Designing a minibinder against a Bacillota dUTPase

The target is a dUTPase from Bacillota: MNLKNLFVMQEKLDEYIINQHNLQDKPLLPQKLLALQVEIAELANETRCFKYWSTKGPSSKDVILEEYVDCLHFILTIGLEKNYTDISLTIPDVSLQADITDKFTNLYIDVNDFIICPSKDHYQTLFEDFLLLGKYLNFTDEDIEKGYHKKNFINHQRQVIGY

The starting design is an 82-residue minibinder: MTKLQKALVEAIEENAEISRAAKEALEETMRMLKEDPGNKVLGKLAYNLYHDEARAVVKVRDLARFLEEAGGDGSYAEELIK

Predicted starting complex, target first:
């Protein structure tokens, strides 16, 4: 996965949002972290992993990927705000029998750890565990990159009105 | 400057111009799309230019880092891609 390119694309989008809404030099970390928590919940809802009372299966792969990419947008913009963009991520090998519900619980633990102590190490752990979740959801790096590229451009178009 | 430093400076400037040219073409393409929003050719062009700019920015930043490792001053590169 080309992290440098993802951060550049998110940086471009963030600059348009900042200019459109006059947010120059305004700290937005609490808003971005709350938005990430919301998007993680929306992703979990589409997987339906925690709905032990239901026999209905998960949403389509494309719907789940869209919510996954929405989470990625907030992870990238959080990294940009903290200037945690020169990072090296190590993703462990996966067990295909892992419980997806535990992976979502671990992500919320990682978000809370970052809220309490917004260190580069906690950011890297959050990002690593998020990418690990993507592997358990059967997304390739190509799936994620293509989904992000498309969504980032669409969001850019929505921000840029009247050149 | 050493021969390597000069080559890196030239590469930085070339990729910065690619970034600037892609950005300018994108801005014009977006203006045209506003007047013709269903135009698939312009839509694909805008998408490609948006990503061309991003790739060129990555290259400029990487080359600036290599210039610093080679003993040069790469700090000016960010101004070229604004």
């Amino acid at each position: 996965m080309n992290l440098k390119n993802l951060f550049v694309m998110q940086e471009k989008l963030d600059e348009y949002i900042i200019n459109q809404h006059n947010l120059q030099d305004k700290p937005l970390l609490p808003q971005k972290l709350l938005a990430l928590q919301v998007e993680i919940a929306e992703l979990a809802n589409e997987t339906r992993c925690f709905k032990y009372w239901s026999t209905k299966g998960p949403s389509s792969k494309d719907v789940i990927l869209e919510e996954y990419v929405d989470c990625l947008h907030f992870i990238l913009t959080i990294g940009l705000e903290k200037n945690y963009t020169d990072i090296s991520l190590t993703i462990p090998d996966v067990s295909l029998q892992a419980d997806i519900t535990d992976k979502f619980t671990n992500l919320y633990i990682d978000v809370n750890d970052f809220i309490i102590c917004p260190s580069k190490d906690h950011y890297q752990t959050l990002f690593e565990d998020f990418l690990l979740l993507g592997k358990y959801l059967n997304f390739t790096d190509e799936d994620i990159e293509k989904g992000y590229h498309k969504k980032n451009f669409i969001n850019h178009q929505r921000q840029v009105i009247g050149y | 400057m050493t021969k390597l430093q000069k080559a890196l400076v030239e590469a930085i400037e070339e990729n910065a111009e690619i970034s600037r040219a892609a950005k300018e073409a994108l801005e014009e393409t977006m203006r045209m799309l506003k007047e013709d929003p269903g135009n698939k050719v312009l839509g694909k062009l805008a998408y490609n230019l948006y990503h061309d700019e991003a790739r060129a920015v990555v290259k400029v930043r990487d080359l600036a880092r290599f210039l610093e490792e080679a003993g040069g001053d790469g700090s000016y590169a960010e101004e070229l891609i604004k």

The site spans two helical stretches of the target, Lys4 to Leu13 and Lys146 to Ile161, plus the loop residue Tyr163. The binder meets it mainly through its second helix. All structures and binding effects here come from calculation rather than experiment. Each step mutates the working design, the best so far, and is compared with it.

Problem: Met30, in the binder's first helix, rests against target Gln157 and Val160. What does M30Y do?

Solution: It is predicted to strengthen binding and joins the working design. Tyr30 keeps those contacts, adds Ile161 and hydrogen-bonds to His156, while binder Lys34 also reaches Ile161. The larger ring probably covers more surface while offering a polar tip.

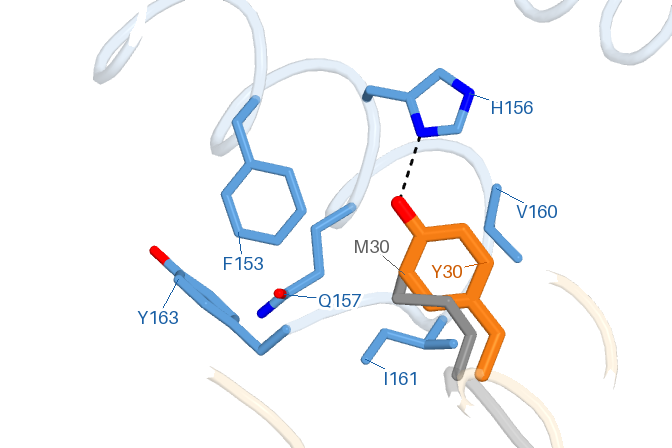
M30Y near target His156, Gln157, Val160 and Ile161, with the old side chain gray, the new one orange and target residues blue. Each close-up shows one of several predicted models, with close polar atoms joined by dashes; the discussion ignores those that don't recur across predictions.

Problem: Binder Tyr50, in the second helix, touches target Lys12, Asn152, Phe153 and His156, and hydrogen-bonds to Asn152 and the Met9 backbone. How does Y50I fare?

Solution: Computed binding goes down sharply, and no reliable pose emerges. Isoleucine likely lacks the reach and the hydroxyl to link both target stretches.

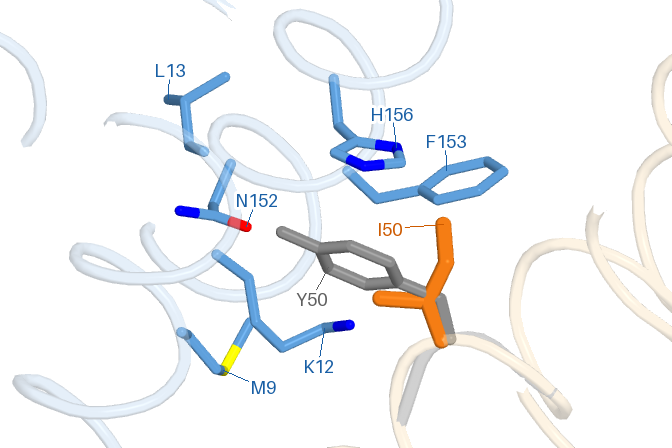
Y50I laid onto the earlier pose, among target Met9, Lys12, Asn152, Phe153 and His156.

Problem: Binder Asp62 forms a salt bridge with target Lys4. What follows from D62K?

Solution: The mutation is expected to reduce affinity. Lys62 makes no lasting target contact, presumably because an attractive charge pair has become a repulsive one.

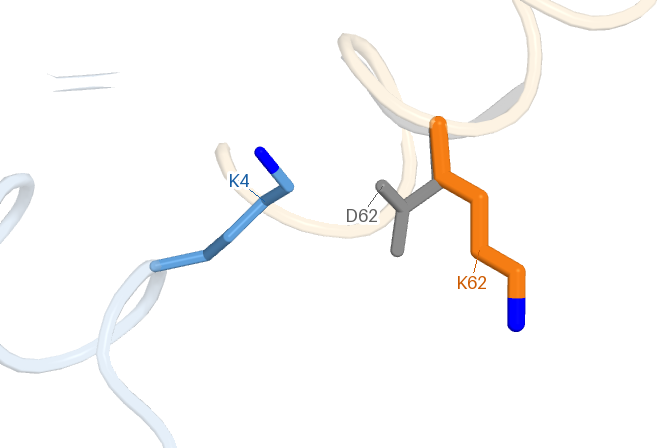
D62K beside target Lys4.

Problem: Binder Ala46 sits against target Phe153. What happens with A46K?

Solution: It underperforms badly in silico, leaving the binder's placement uncertain. A long, charged side chain probably cannot fit where a methyl group meets the ring.

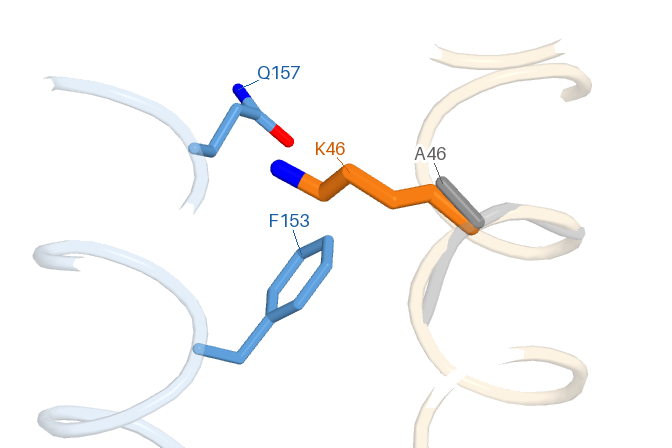
A46K laid onto the earlier pose, near target Phe153 and Gln157.

Problem: Binder Arg65 lies near target Lys4, and both are positive. What is the effect of R65Q?

Solution: Computed binding is about the same, so Arg65 stays. Gln65 has no steady partner on the target, and the result suggests that the like charges cost little.

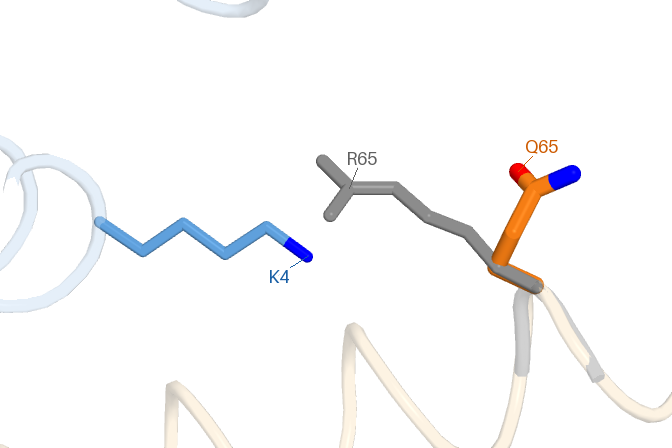
R65Q beside target Lys4.

Problem: Binder Arg61 makes a salt bridge with target Glu11. How does R61L compare?

Solution: It is predicted to weaken binding. Leu61 leans against Lys4, which apparently does not repay the lost charge pair.

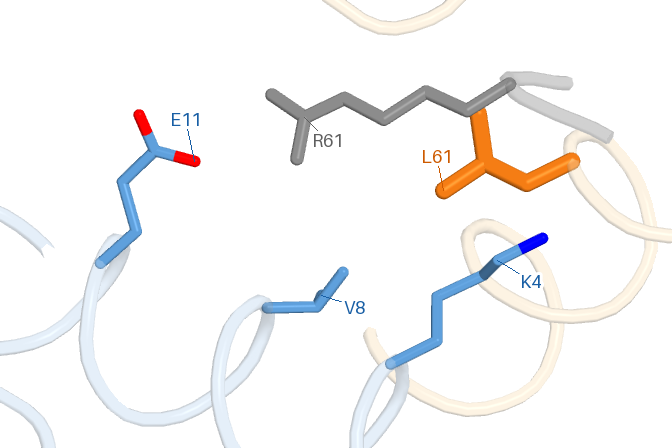
R61L with target Lys4, Val8 and Glu11.

Problem: Binder Tyr50 lies between target Lys12 and Phe153, among others, and hydrogen-bonds to Asn152 and the Met9 backbone. What does Y50E do?

Solution: It is expected to reduce affinity greatly, and no dependable pose is found. Glutamate could in principle pair with Lys12, but like isoleucine it lacks the broad ring and distant hydroxyl that this spot seems to need.

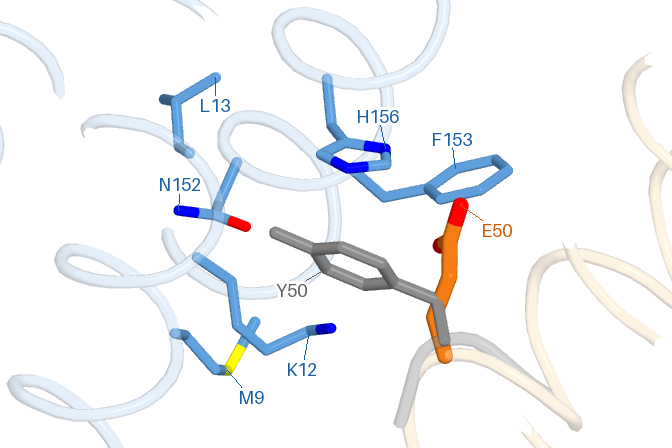
Y50E laid onto the earlier pose, among target Met9, Lys12, Asn152, Phe153 and His156.

Problem: Leu26, in the binder's first helix, has no regular target contact. What comes of L26F?

Solution: Computed binding goes down steeply, with no trustworthy pose. The contacts do not explain this, though the ring might disturb the binder's own packing.

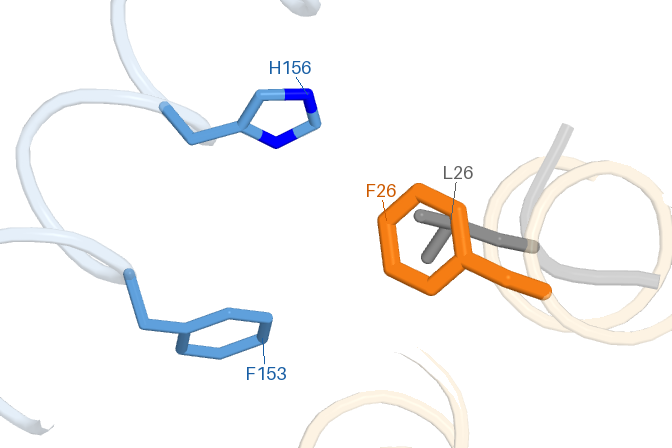
L26F with target Phe153 and His156.

Problem: Binder Glu27 also has no steady partner on the target. How does E27A fare?

Solution: Predicted affinity is essentially unchanged, and Glu27 is retained. Ala27 likewise stays clear of the target, so this side chain probably contributes little.

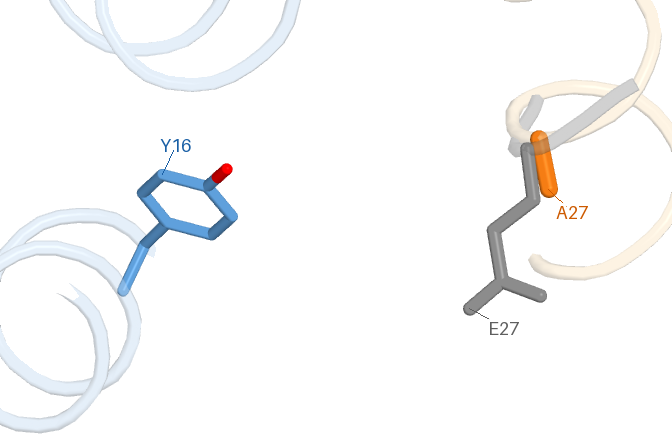
E27A with target Tyr16.

Problem: Binder Ala54 grazes target Asn5, Val8, Met9 and Lys12. What happens with A54T?

Solution: It performs about equally in silico and is not adopted. Thr54 nestles against Val8 and Met9 and hydrogen-bonds to Lys12, as does the backbone of binder Tyr50, but binder Val58 loses touch with Asn5. The gains and the loss may cancel.

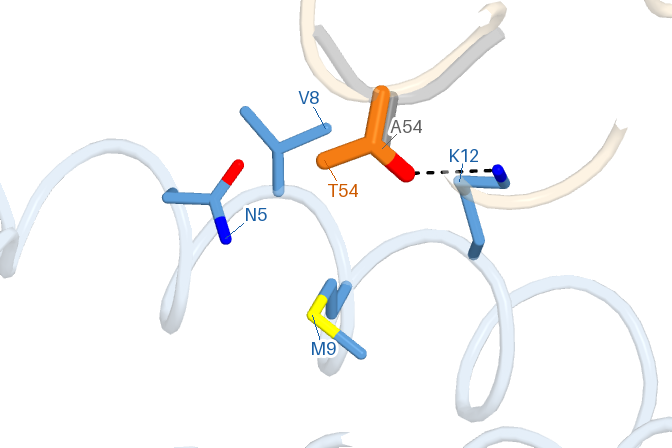
A54T among target Asn5, Val8, Met9 and Lys12.

Problem: Binder Arg55 only brushes target Asn5. What is the effect of R55L?

Solution: Computed binding holds level, and the working design keeps Arg55. Leu55 skims Asn5 just as lightly, so the position seems peripheral.

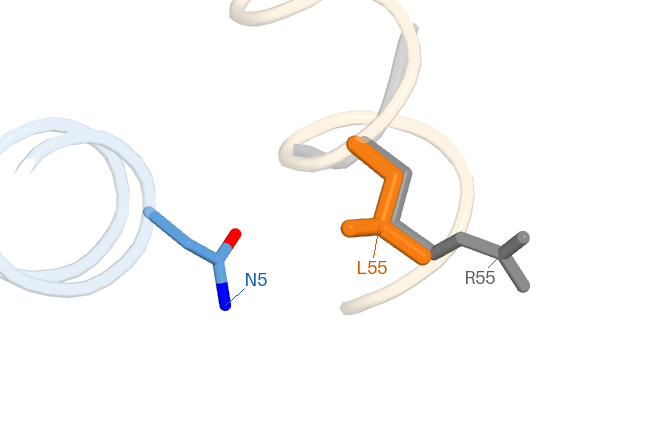
R55L beside target Asn5.

Problem: Binder Ala54 lies just within reach of target Asn5, Val8, Met9 and Lys12. What follows from A54R?

Solution: It is predicted to weaken binding severely, and the pose becomes unreliable. A space that accepts threonine is probably too tight for arginine, whose charge would also sit near Lys12.

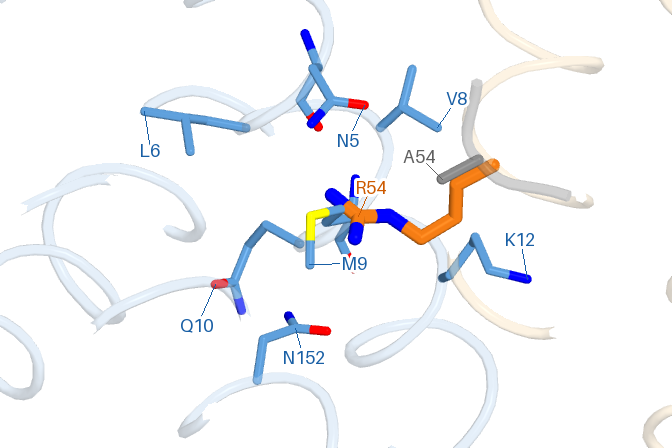
A54R laid onto the earlier pose, among target Asn5, Val8, Met9, Lys12 and Asn152.

Problem: The methyl group of binder Ala46 meets target Phe153. How does A46R compare?

Solution: It underperforms by a wide margin in silico, with no convincing placement. As with lysine, bulk or charge seems poorly tolerated here.

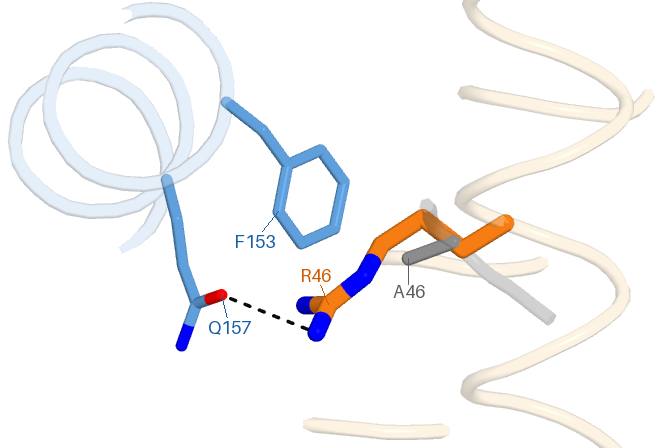
A46R near target Phe153 and Gln157.

Problem: Binder His51 contacts target Met9 and His149. What does H51L do?

Solution: It is expected to enhance affinity and is carried forward. Leu51 keeps the same partners, while binder Tyr47 gains contact with Lys150 and binder Tyr50 settles against Met9. Nonpolar leucine likely suits the methionine better and lets its neighbors fit more closely.

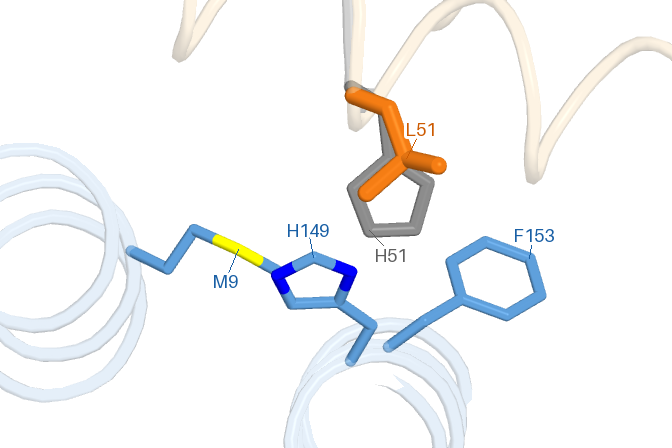
H51L with target Met9, His149 and Phe153.

Problem: Binder Tyr30 now touches target Phe153, His156, Gln157, Val160 and Ile161, with a hydrogen bond to His156. What comes of Y30K?

Solution: Computed binding goes down heavily and the binder shifts. Lys30 retains only Val160, and binder Lys34, Pro37 and Ala46 lose their contacts with Ile161, Tyr163 and Phe153, respectively. A slender, charged chain probably suits this largely nonpolar patch less well than methionine or tyrosine.

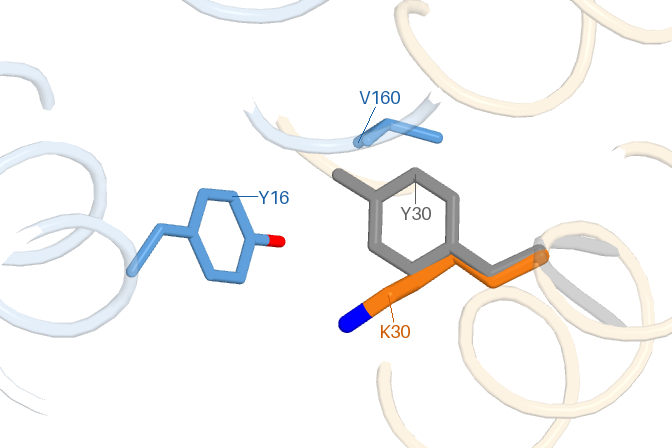
Y30K with the old binder laid onto the new pose, near target Tyr16 and Val160.

Problem: Leu33, in the binder's first helix, lightly touches target Gln157, Ile161 and Tyr163. What happens with L33E?

Solution: It is predicted to weaken binding greatly, and no clear pose results. Such light contacts hardly explain the size of the loss. A charge beside Ile161 may be costly, or leucine may support the binder's fold.

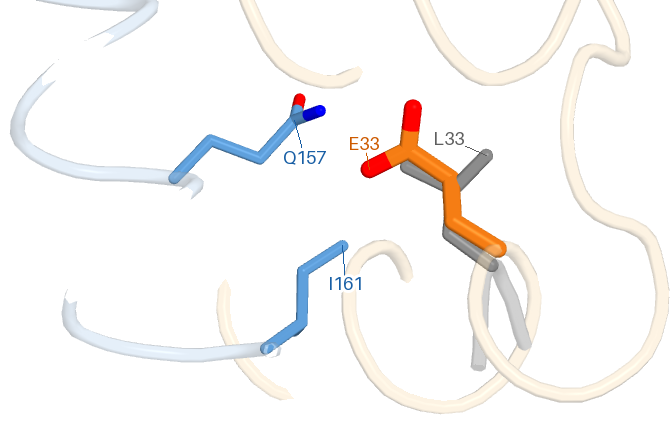
L33E laid onto the earlier pose, near target Gln157 and Ile161.

The best design overall carries M30Y+H51L. It far outperforms the starting design in silico, and its interface is modelled with confidence.

Its sequence is: MTKLQKALVEAIEENAEISRAAKEALEETYRMLKEDPGNKVLGKLAYNLYLDEARAVVKVRDLARFLEEAGGDGSYAEELIK

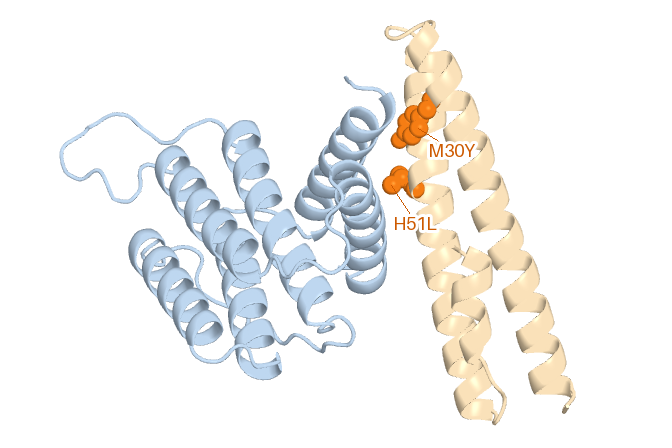
The final complex, with the target pale blue, the binder pale orange and the side chains changed by M30Y+H51L as orange spheres.

For this target, the predictions favor a mostly nonpolar center built around tyrosines. Binder Tyr50 links the two target stretches and hydrogen-bonds to Asn152, while Tyr30 covers the patch from Phe153 to Ile161 and hydrogen-bonds to His156. Position 51 favors leucine over histidine against target Met9 and His149. Binder Tyr47, Val57 and Val58 add further packing, though they were not varied.

At the edge, the predictions favor complementary charges: binder Arg61 for target Glu11 and Asp62 for Lys4, alongside the untested pairing of Glu53 with Lys12. Positions 46 and 54 appear to need small side chains, and leucine is best kept at 26 and 33. Positions 27, 55 and 65 tolerate the substitutions tried. The changes to avoid are replacing Tyr50, breaking the salt bridges, adding an aromatic ring at 26, and putting charged side chains at 30, 33, 46 or 54.